Target, the UPF0145 protein lp_2083 from Lactobacillales: MTQLLVTTTENIPGHPYEVIGEVFGLTTQSKNLVRNIGAGLKGLVGGEIKDYTKMLEESRDVAVNRLRDNASAMGADAVVMMRFDTGSISQDMQSVAAYGTAVRFITEDLTTDNA

Starting design, an 87-residue minibinder: DKELIKKIIEKVEEVTGNEKITKYAKSVIKKAMKTGDKEKILKLLHNLLSVIKASGPSIPQRLRLIQMLAVLFGVDPQELANYVRNQ

Co-folded model of the target and the binder:
């Protein structure tokens, strides 16, 4: 199964497209989980950083996969101009979002001047 | 959470610059908090988010509000975003 292309670029060489619309993949994480990881790691700075990094990577992967699923449901062939947005929602909650433009590739027009 | 409600209202005013939209957001949140019906909550939030979208804020600004509202009402932010798109 070919995975739907998600790119940060505006263009996909060789694939002119029409825009379908904006598409999102959203997740939310508890800040308490991050605090609990940090609180237990006195003297193990490298381990704490790796655990936090892994959690962020997993959140981004979930967001991108949700973005792909939603783009596929819209009939998209790809997502262009994908960006992440991360930040605080509340004292206890952190957001990770992926967003972009869902596009459908234009099939070449078979109207031809030659015979 | 009263603090989250305050942050949502401040964010609506910040991103829209519009007192009427901000007052509408307060009304929508009050109405949505009074119902236990998830479908009614989603419809109320959809109407608010549509008005906010029309006022011109960026995609990240709108996504932040979607996520804050989803946390406030205990709904999946992806479900709220999808509901808004499909309506």
């Amino acid at each position: 199964m070919t995975q739907l292309l998600v790119t940060t670029t505006e263009n996909i060489p060789g694939h002119p497209y029409e825009v379908i619309g904006e598409v999102f993949g959203l997740t939310t994480q508890s800040k308490n989980l991050v605090r609990n990881i940090g609180a237990g790691l006195k003297g193990l700075v490298g381990g704490e950083i790796k655990d936090y990094t892994k959690m962020l990577e997993e959140s981004r992967d979930v967001a991108v996969n949700r973005l792909r699923d939603n783009a596929s449901a819209m009939g998209a062939d790809a997502v262009v101009m994908m960006r992440f947005d991360t930040g605080s929602i509340s004292q206890d909650m952190q957001s990770v979002a992926a967003y972009g433009t869902a596009v459908r590739f234009i099939t070449e027009d078979l109207t031809t001047d030659n015979a | 959470d009263k603090e989250l409600i305050k942050k949502i209202i401040e964010k609506v005013e910040e991103v829209t610059g519009n007192e009427k939209i901000t007052k509408y957001a307060k009304s929508v949140i009050k109405k949505a908090m009074k119902t236990g019906d998830k479908e009614k909550i989603l419809k109320l939030l959809h109407n608010l988010l549509s008005v906010i979208k029309a006022s011109g804020p960026s995609i990240p600004q709108r996504l932040r509000l979607i996520q804050m509202l989803a946390v406030l009402f205990g709904v999946d932010p992806q479900e709220l975003a999808n509901y808004v798109r499909n309506q």

The site is a face of target strands, bordered by helical residues Arg66, Asn70 and Met74. It offers hydrophobic surface at Phe24, Leu26, Ile89 and Tyr99, acids at Glu22 and Asp85, and accessible backbone. The starting binder engages it mainly through helices 4 and 5. All structures and outcomes here are model predictions, untested by experiment.

## Trial 1: Val71→Ile/Asp76→Pro

Following Val71→Ile/Asp76→Pro, the complex is predicted to be less stable, so the starting design remains the incumbent. Binder Val71 in helix 4 rests against target Ile89, while binder loop residue Asp76 only grazes target Arg66. The variant cannot be placed reliably. Crowding at 71 or a stiffened loop could be responsible, but neither mutation is isolated.

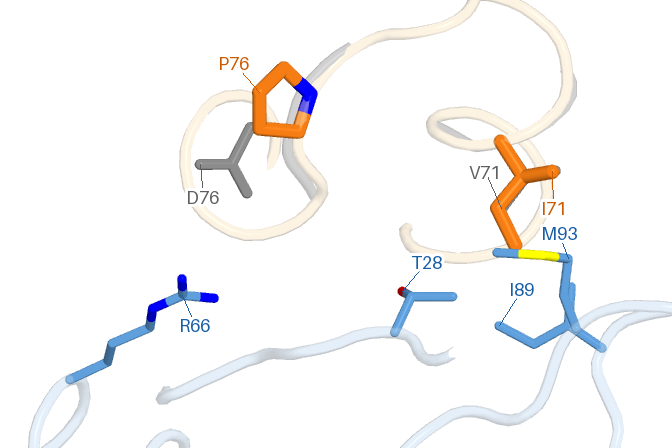
Val71→Ile/Asp76→Pro, with old side chains gray, new ones orange, and target Thr28, Arg66, Ile89 and Met93 blue. Dashes in these pictures mark polar contacts in a single prediction; the discussion ignores those that don't recur across predictions.

## Trial 2: Leu63→Phe/Ala81→Trp

The computed binding call for Leu63→Phe/Ala81→Trp is a loss. Binder Leu63 in helix 4 sits among target Phe24, Leu26 and Tyr99, and binder Ala81 in helix 5 skims the first two. No dependable docking emerges, suggesting that this patch lacks room for one or both aromatic rings.

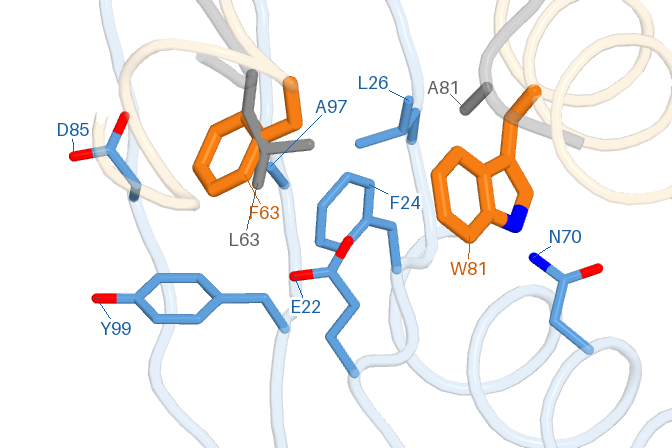
Leu63→Phe/Ala81→Trp, with target residues including Phe24, Leu26 and Tyr99.

## Trial 3: Gln67→Asn

Under Gln67→Asn, predicted affinity moves upward, and the variant becomes the incumbent. Binder Gln67 in helix 4 hydrogen-bonds to target Ser95 and the Thr27 backbone. Asparagine keeps these bonds, adds one to the target Val96 backbone, and trades contact with target Ile89 for Leu26 and Thr28. Binder Ile59, Leu63 and Ile66 also pick up target Glu22, Ala97 and Leu26, respectively. The shorter amide plausibly lets the helix settle closer to the strands.

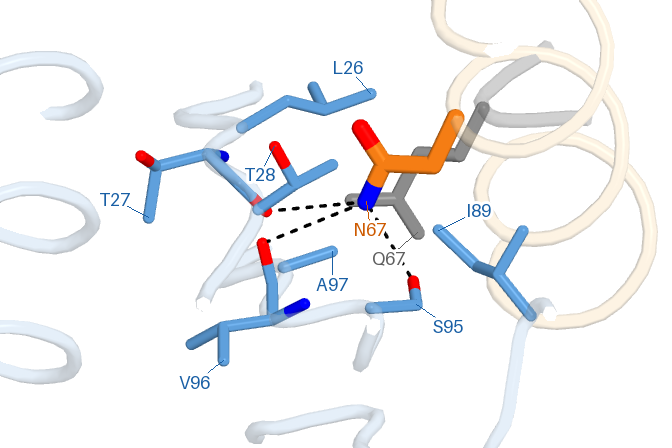
Gln67→Asn, with target residues including Thr27, Thr28, Ser95 and Val96.

## Trial 4: Arg64→Lys

The Arg64→Lys variant is expected to lose a great deal of affinity. Binder Arg64 in helix 4 forms a salt bridge with target Asp85, hydrogen-bonds to the target Thr86 backbone and lies against target Gly87. The lysine variant has no reliable placement. Charge alone appears insufficient, perhaps because only the broad guanidinium group can engage acid and backbone together.

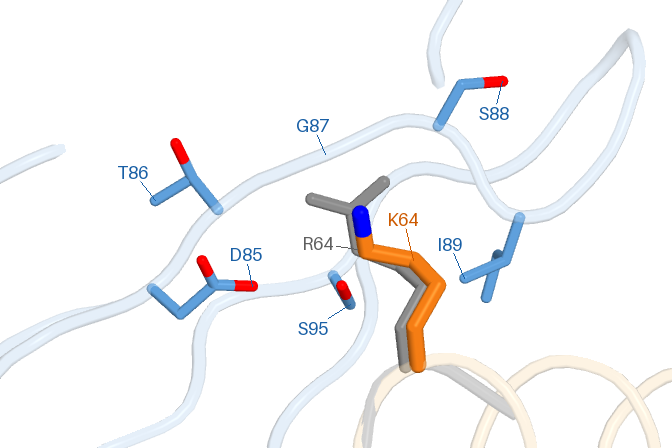
Arg64→Lys, with target residues including Asp85, Thr86 and Gly87.

## Trial 5: Pro60→Arg

The modelled interface after Pro60→Arg is plausibly less stable. Binder Pro60 in helix 4 touches target Asp85 and Tyr99. Arginine keeps both contacts and adds a salt bridge to Asp85. However, hydrogen bonds from binder Asn67 and Gln78 to the target backbone at Val96 and Phe24 disappear, which may outweigh the new charge pair.

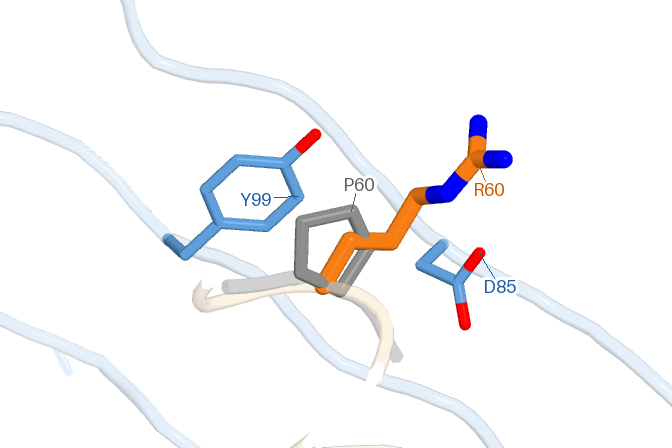
Pro60→Arg beside target Asp85 and Tyr99.

## Trial 6: Arg62→Pro

Per the model, Arg62→Pro probably impairs recognition severely. Binder Arg62 forms a salt bridge with target Glu22, and the variant finds no convincing bound position. Proline removes both the charge and a backbone hydrogen-bond donor in helix 4, so helix distortion may contribute.

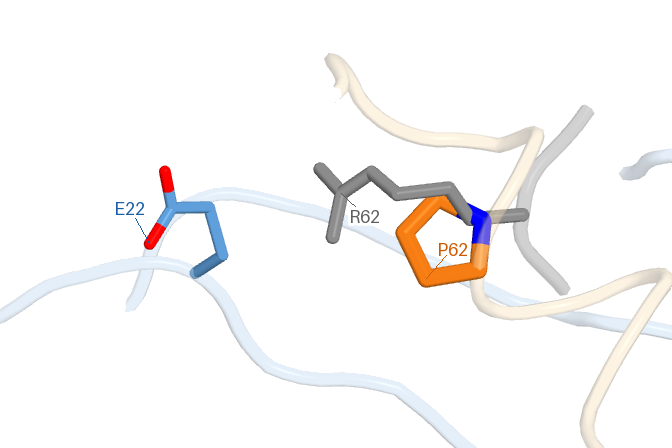
Arg62→Pro beside target Glu22.

## Trial 7: Arg64→Asn/Asn82→Gln

Following Arg64→Asn/Asn82→Gln, the predicted complex is far less stable. Short, neutral asparagine cannot reproduce binder Arg64's salt bridge with target Asp85, and lengthening binder Asn82 in helix 5 may disturb its hydrogen bond to target Asn70. The new contacts are too uncertain to read. Trial 4 makes position 64 the likelier cause, without clearing position 82.

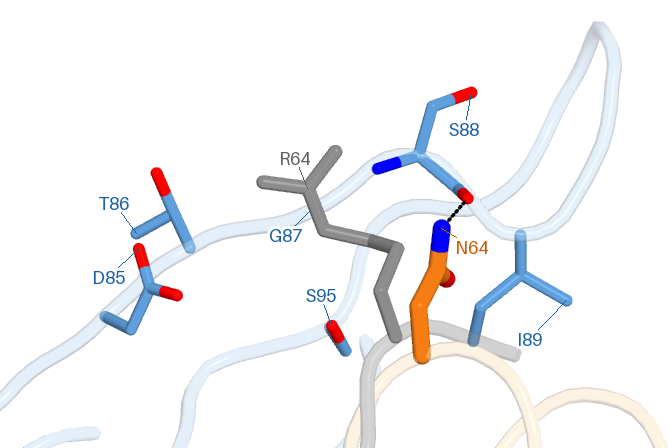
Arg64→Asn, with target residues including Asp85, Thr86 and Gly87.

## Trial 8: Pro60→Ile

The computed binding call for Pro60→Ile is a large loss. Isoleucine still meets target Asp85 and Tyr99, but binder Arg64 leaves target Gly87, and binder Asn67 loses target Leu26 and its bond to Val96. The branched side chain may shift how helix 4 sits.

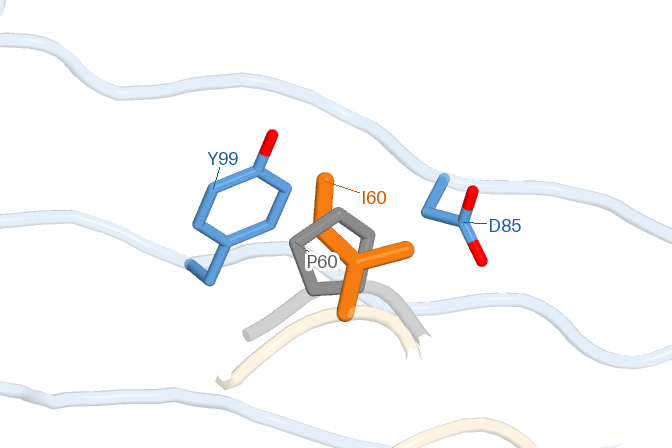
Pro60→Ile beside target Asp85 and Tyr99.

## Trial 9: Ala81→Gly

Under Ala81→Gly, modelled affinity moves upward, and the mutation joins Asn67 in the incumbent. Binder Ala81 by now leans on target Leu26, whereas glycine only brushes target Phe24. Binder Gln78 and Arg85 both gain packing against Phe24, although binder Asn67 gives up target Leu26. Glycine usually costs helix stability, but removing the methyl may let helix 5 approach more closely. That would also fit the loss with tryptophan in trial 2.

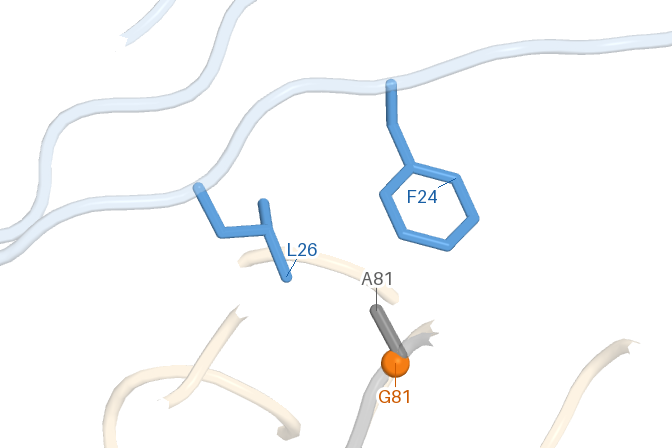
Ala81→Gly beside target Phe24 and Leu26.

## Trial 10: Pro60→Arg

With Gly81 in place, the Pro60→Arg variant is expected to lose affinity. Arginine again retains proline's contacts with target Asp85 and Tyr99 and adds the salt bridge. This time nothing is lost elsewhere, so the contacts do not explain the result. Proline's constrained backbone may be what matters.

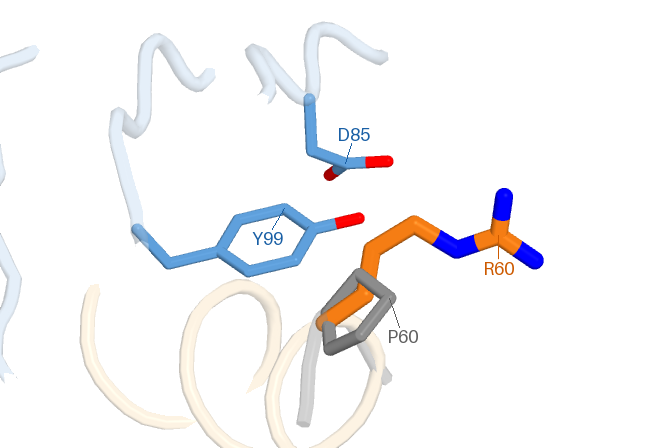
Pro60→Arg with target Asp85 and Tyr99.

## Trial 11: Lys7→Leu/Ile59→Leu

The modelled interface after Lys7→Leu/Ile59→Leu is plausibly more stable, and both mutations enter the incumbent. Before and after, binder position 7 in helix 1 touches target Ser90, and position 59 in helix 4 touches target Glu22 and Tyr99. Binder Gln78 loses contact with target Arg66. These contacts offer no clear explanation, and neither leucine can be credited alone.

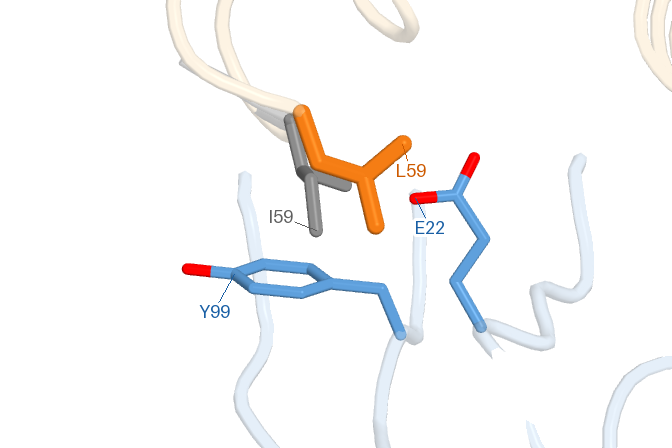
Ile59→Leu beside target Glu22 and Tyr99.

## Trial 12: Arg62→His/Pro77→Tyr

Per the model, Arg62→His/Pro77→Tyr probably impairs recognition greatly. In the incumbent, binder Arg62 has only marginal contact with target Glu22, while binder Pro77 in helix 5 sits against target Leu26. The variant's placement is unresolved. Tyrosine may crowd Leu26 or loosen the start of the helix, though histidine could also contribute.

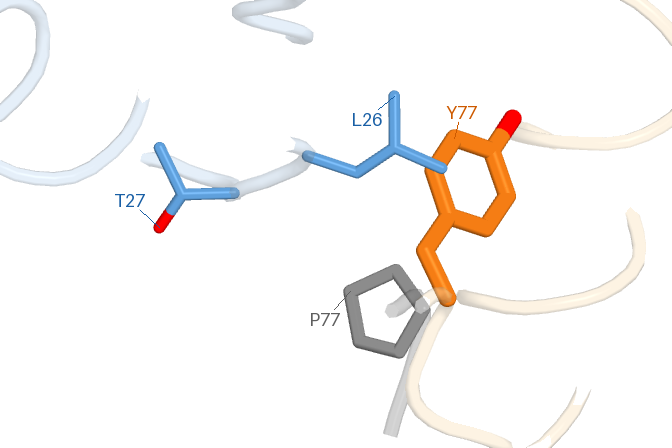
Pro77→Tyr, with the variant overlaid on the earlier design's pose, beside target Leu26 and Thr27.

## Trial 13: Met33→Lys/Pro60→Arg

Following Met33→Lys/Pro60→Arg, the complex is predicted to be less stable. Binder position 33 in helix 2 makes no lasting target contact with either side chain. Binder Arg60 again adds a salt bridge to target Asp85, and binder Gln78 regains target Arg66. Those gains do not explain a loss, but the outcome matches that of Pro60→Arg alone.

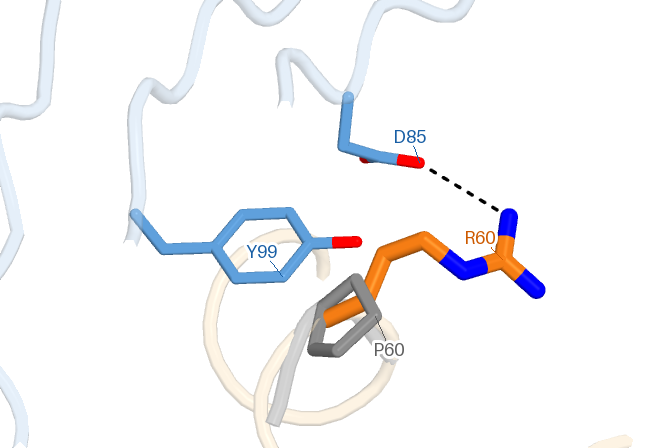
Pro60→Arg next to target Asp85 and Tyr99.

## Trial 14: Asn47→Asp/Val84→Ile

The computed binding call for Asn47→Asp/Val84→Ile is essentially no change, and the incumbent stays. Binder positions 47 in helix 3 and 84 in helix 5 have no persistent contact with the target before or after, which probably explains the tolerance.

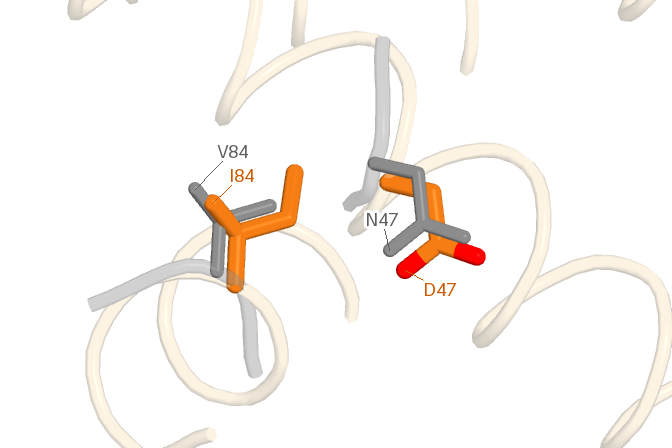
Asn47→Asp/Val84→Ile, with no target residue near enough to draw.

## Trial 15: Pro60→Leu

Under Pro60→Leu, predicted affinity moves sharply downward. Leucine preserves contact with target Asp85 and Tyr99, and binder Gln78 gains target Gly25 and Arg66. However, binder Leu7 parts from target Ser90. As with isoleucine, binder Arg64 loses target Gly87 and binder Asn67 loses its bond to target Val96, suggesting that hydrophobic bulk here unseats the helix.

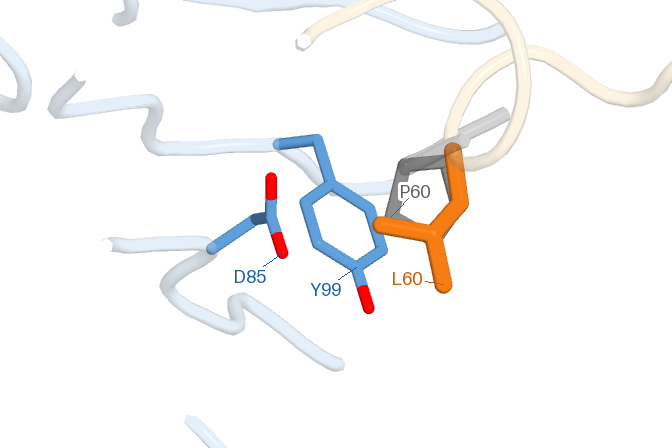
Pro60→Leu beside target Asp85 and Tyr99.

## Trial 16: Leu4→Ile

The Leu4→Ile variant is expected to keep about the affinity of the incumbent, and is not carried forward. Binder Leu4 in helix 1 touches target Ile89, while isoleucine holds no consistent contact. This interaction therefore seems to contribute little.

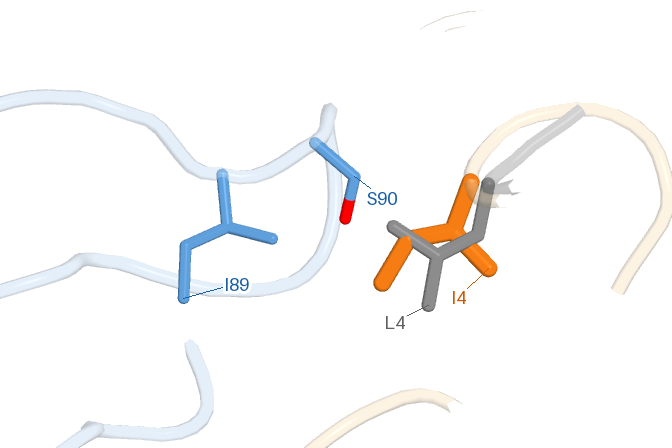
Leu4→Ile beside target Ile89 and Ser90.

## Final design

The overall best is the trial 11 design, carrying Lys7→Leu/Ile59→Leu/Gln67→Asn/Ala81→Gly. It is predicted to bind far better than the start, with a confidently modelled interface.

Final sequence: DKELIKLIIEKVEEVTGNEKITKYAKSVIKKAMKTGDKEKILKLLHNLLSVIKASGPSLPQRLRLINMLAVLFGVDPQELGNYVRNQ

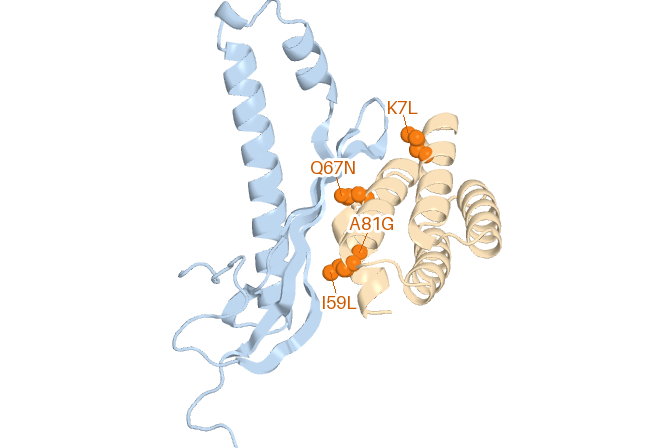
The final complex, with the target pale blue, the binder pale orange and side chains that differ from the start as orange spheres.

## What this target wants

The predictions favor two helices seated close against the target strands. On binder helix 4, they favor proline at 60, arginine at 64 for target Asp85 and the adjacent backbone, and a short amide at 67 for target Thr27, Ser95 and Val96. Aliphatic binder residues Leu59, Leu63, Ile66 and Val71, with Met68, cover the hydrophobic surface. Leu59 is favored jointly with binder Leu7.

On binder helix 5, glycine is preferred at 81. Around it, Pro77 meets target Leu26, Gln78 and Arg85 hydrogen-bond to target backbone, and Asn82 bonds to target Asn70.

The predictions disfavor replacing binder Arg64, even with lysine, putting proline at 62, or enlarging position 60, even for an added salt bridge. Aromatics at binder positions 63, 77 and 81 also look unfavorable, though they appear only in paired mutations.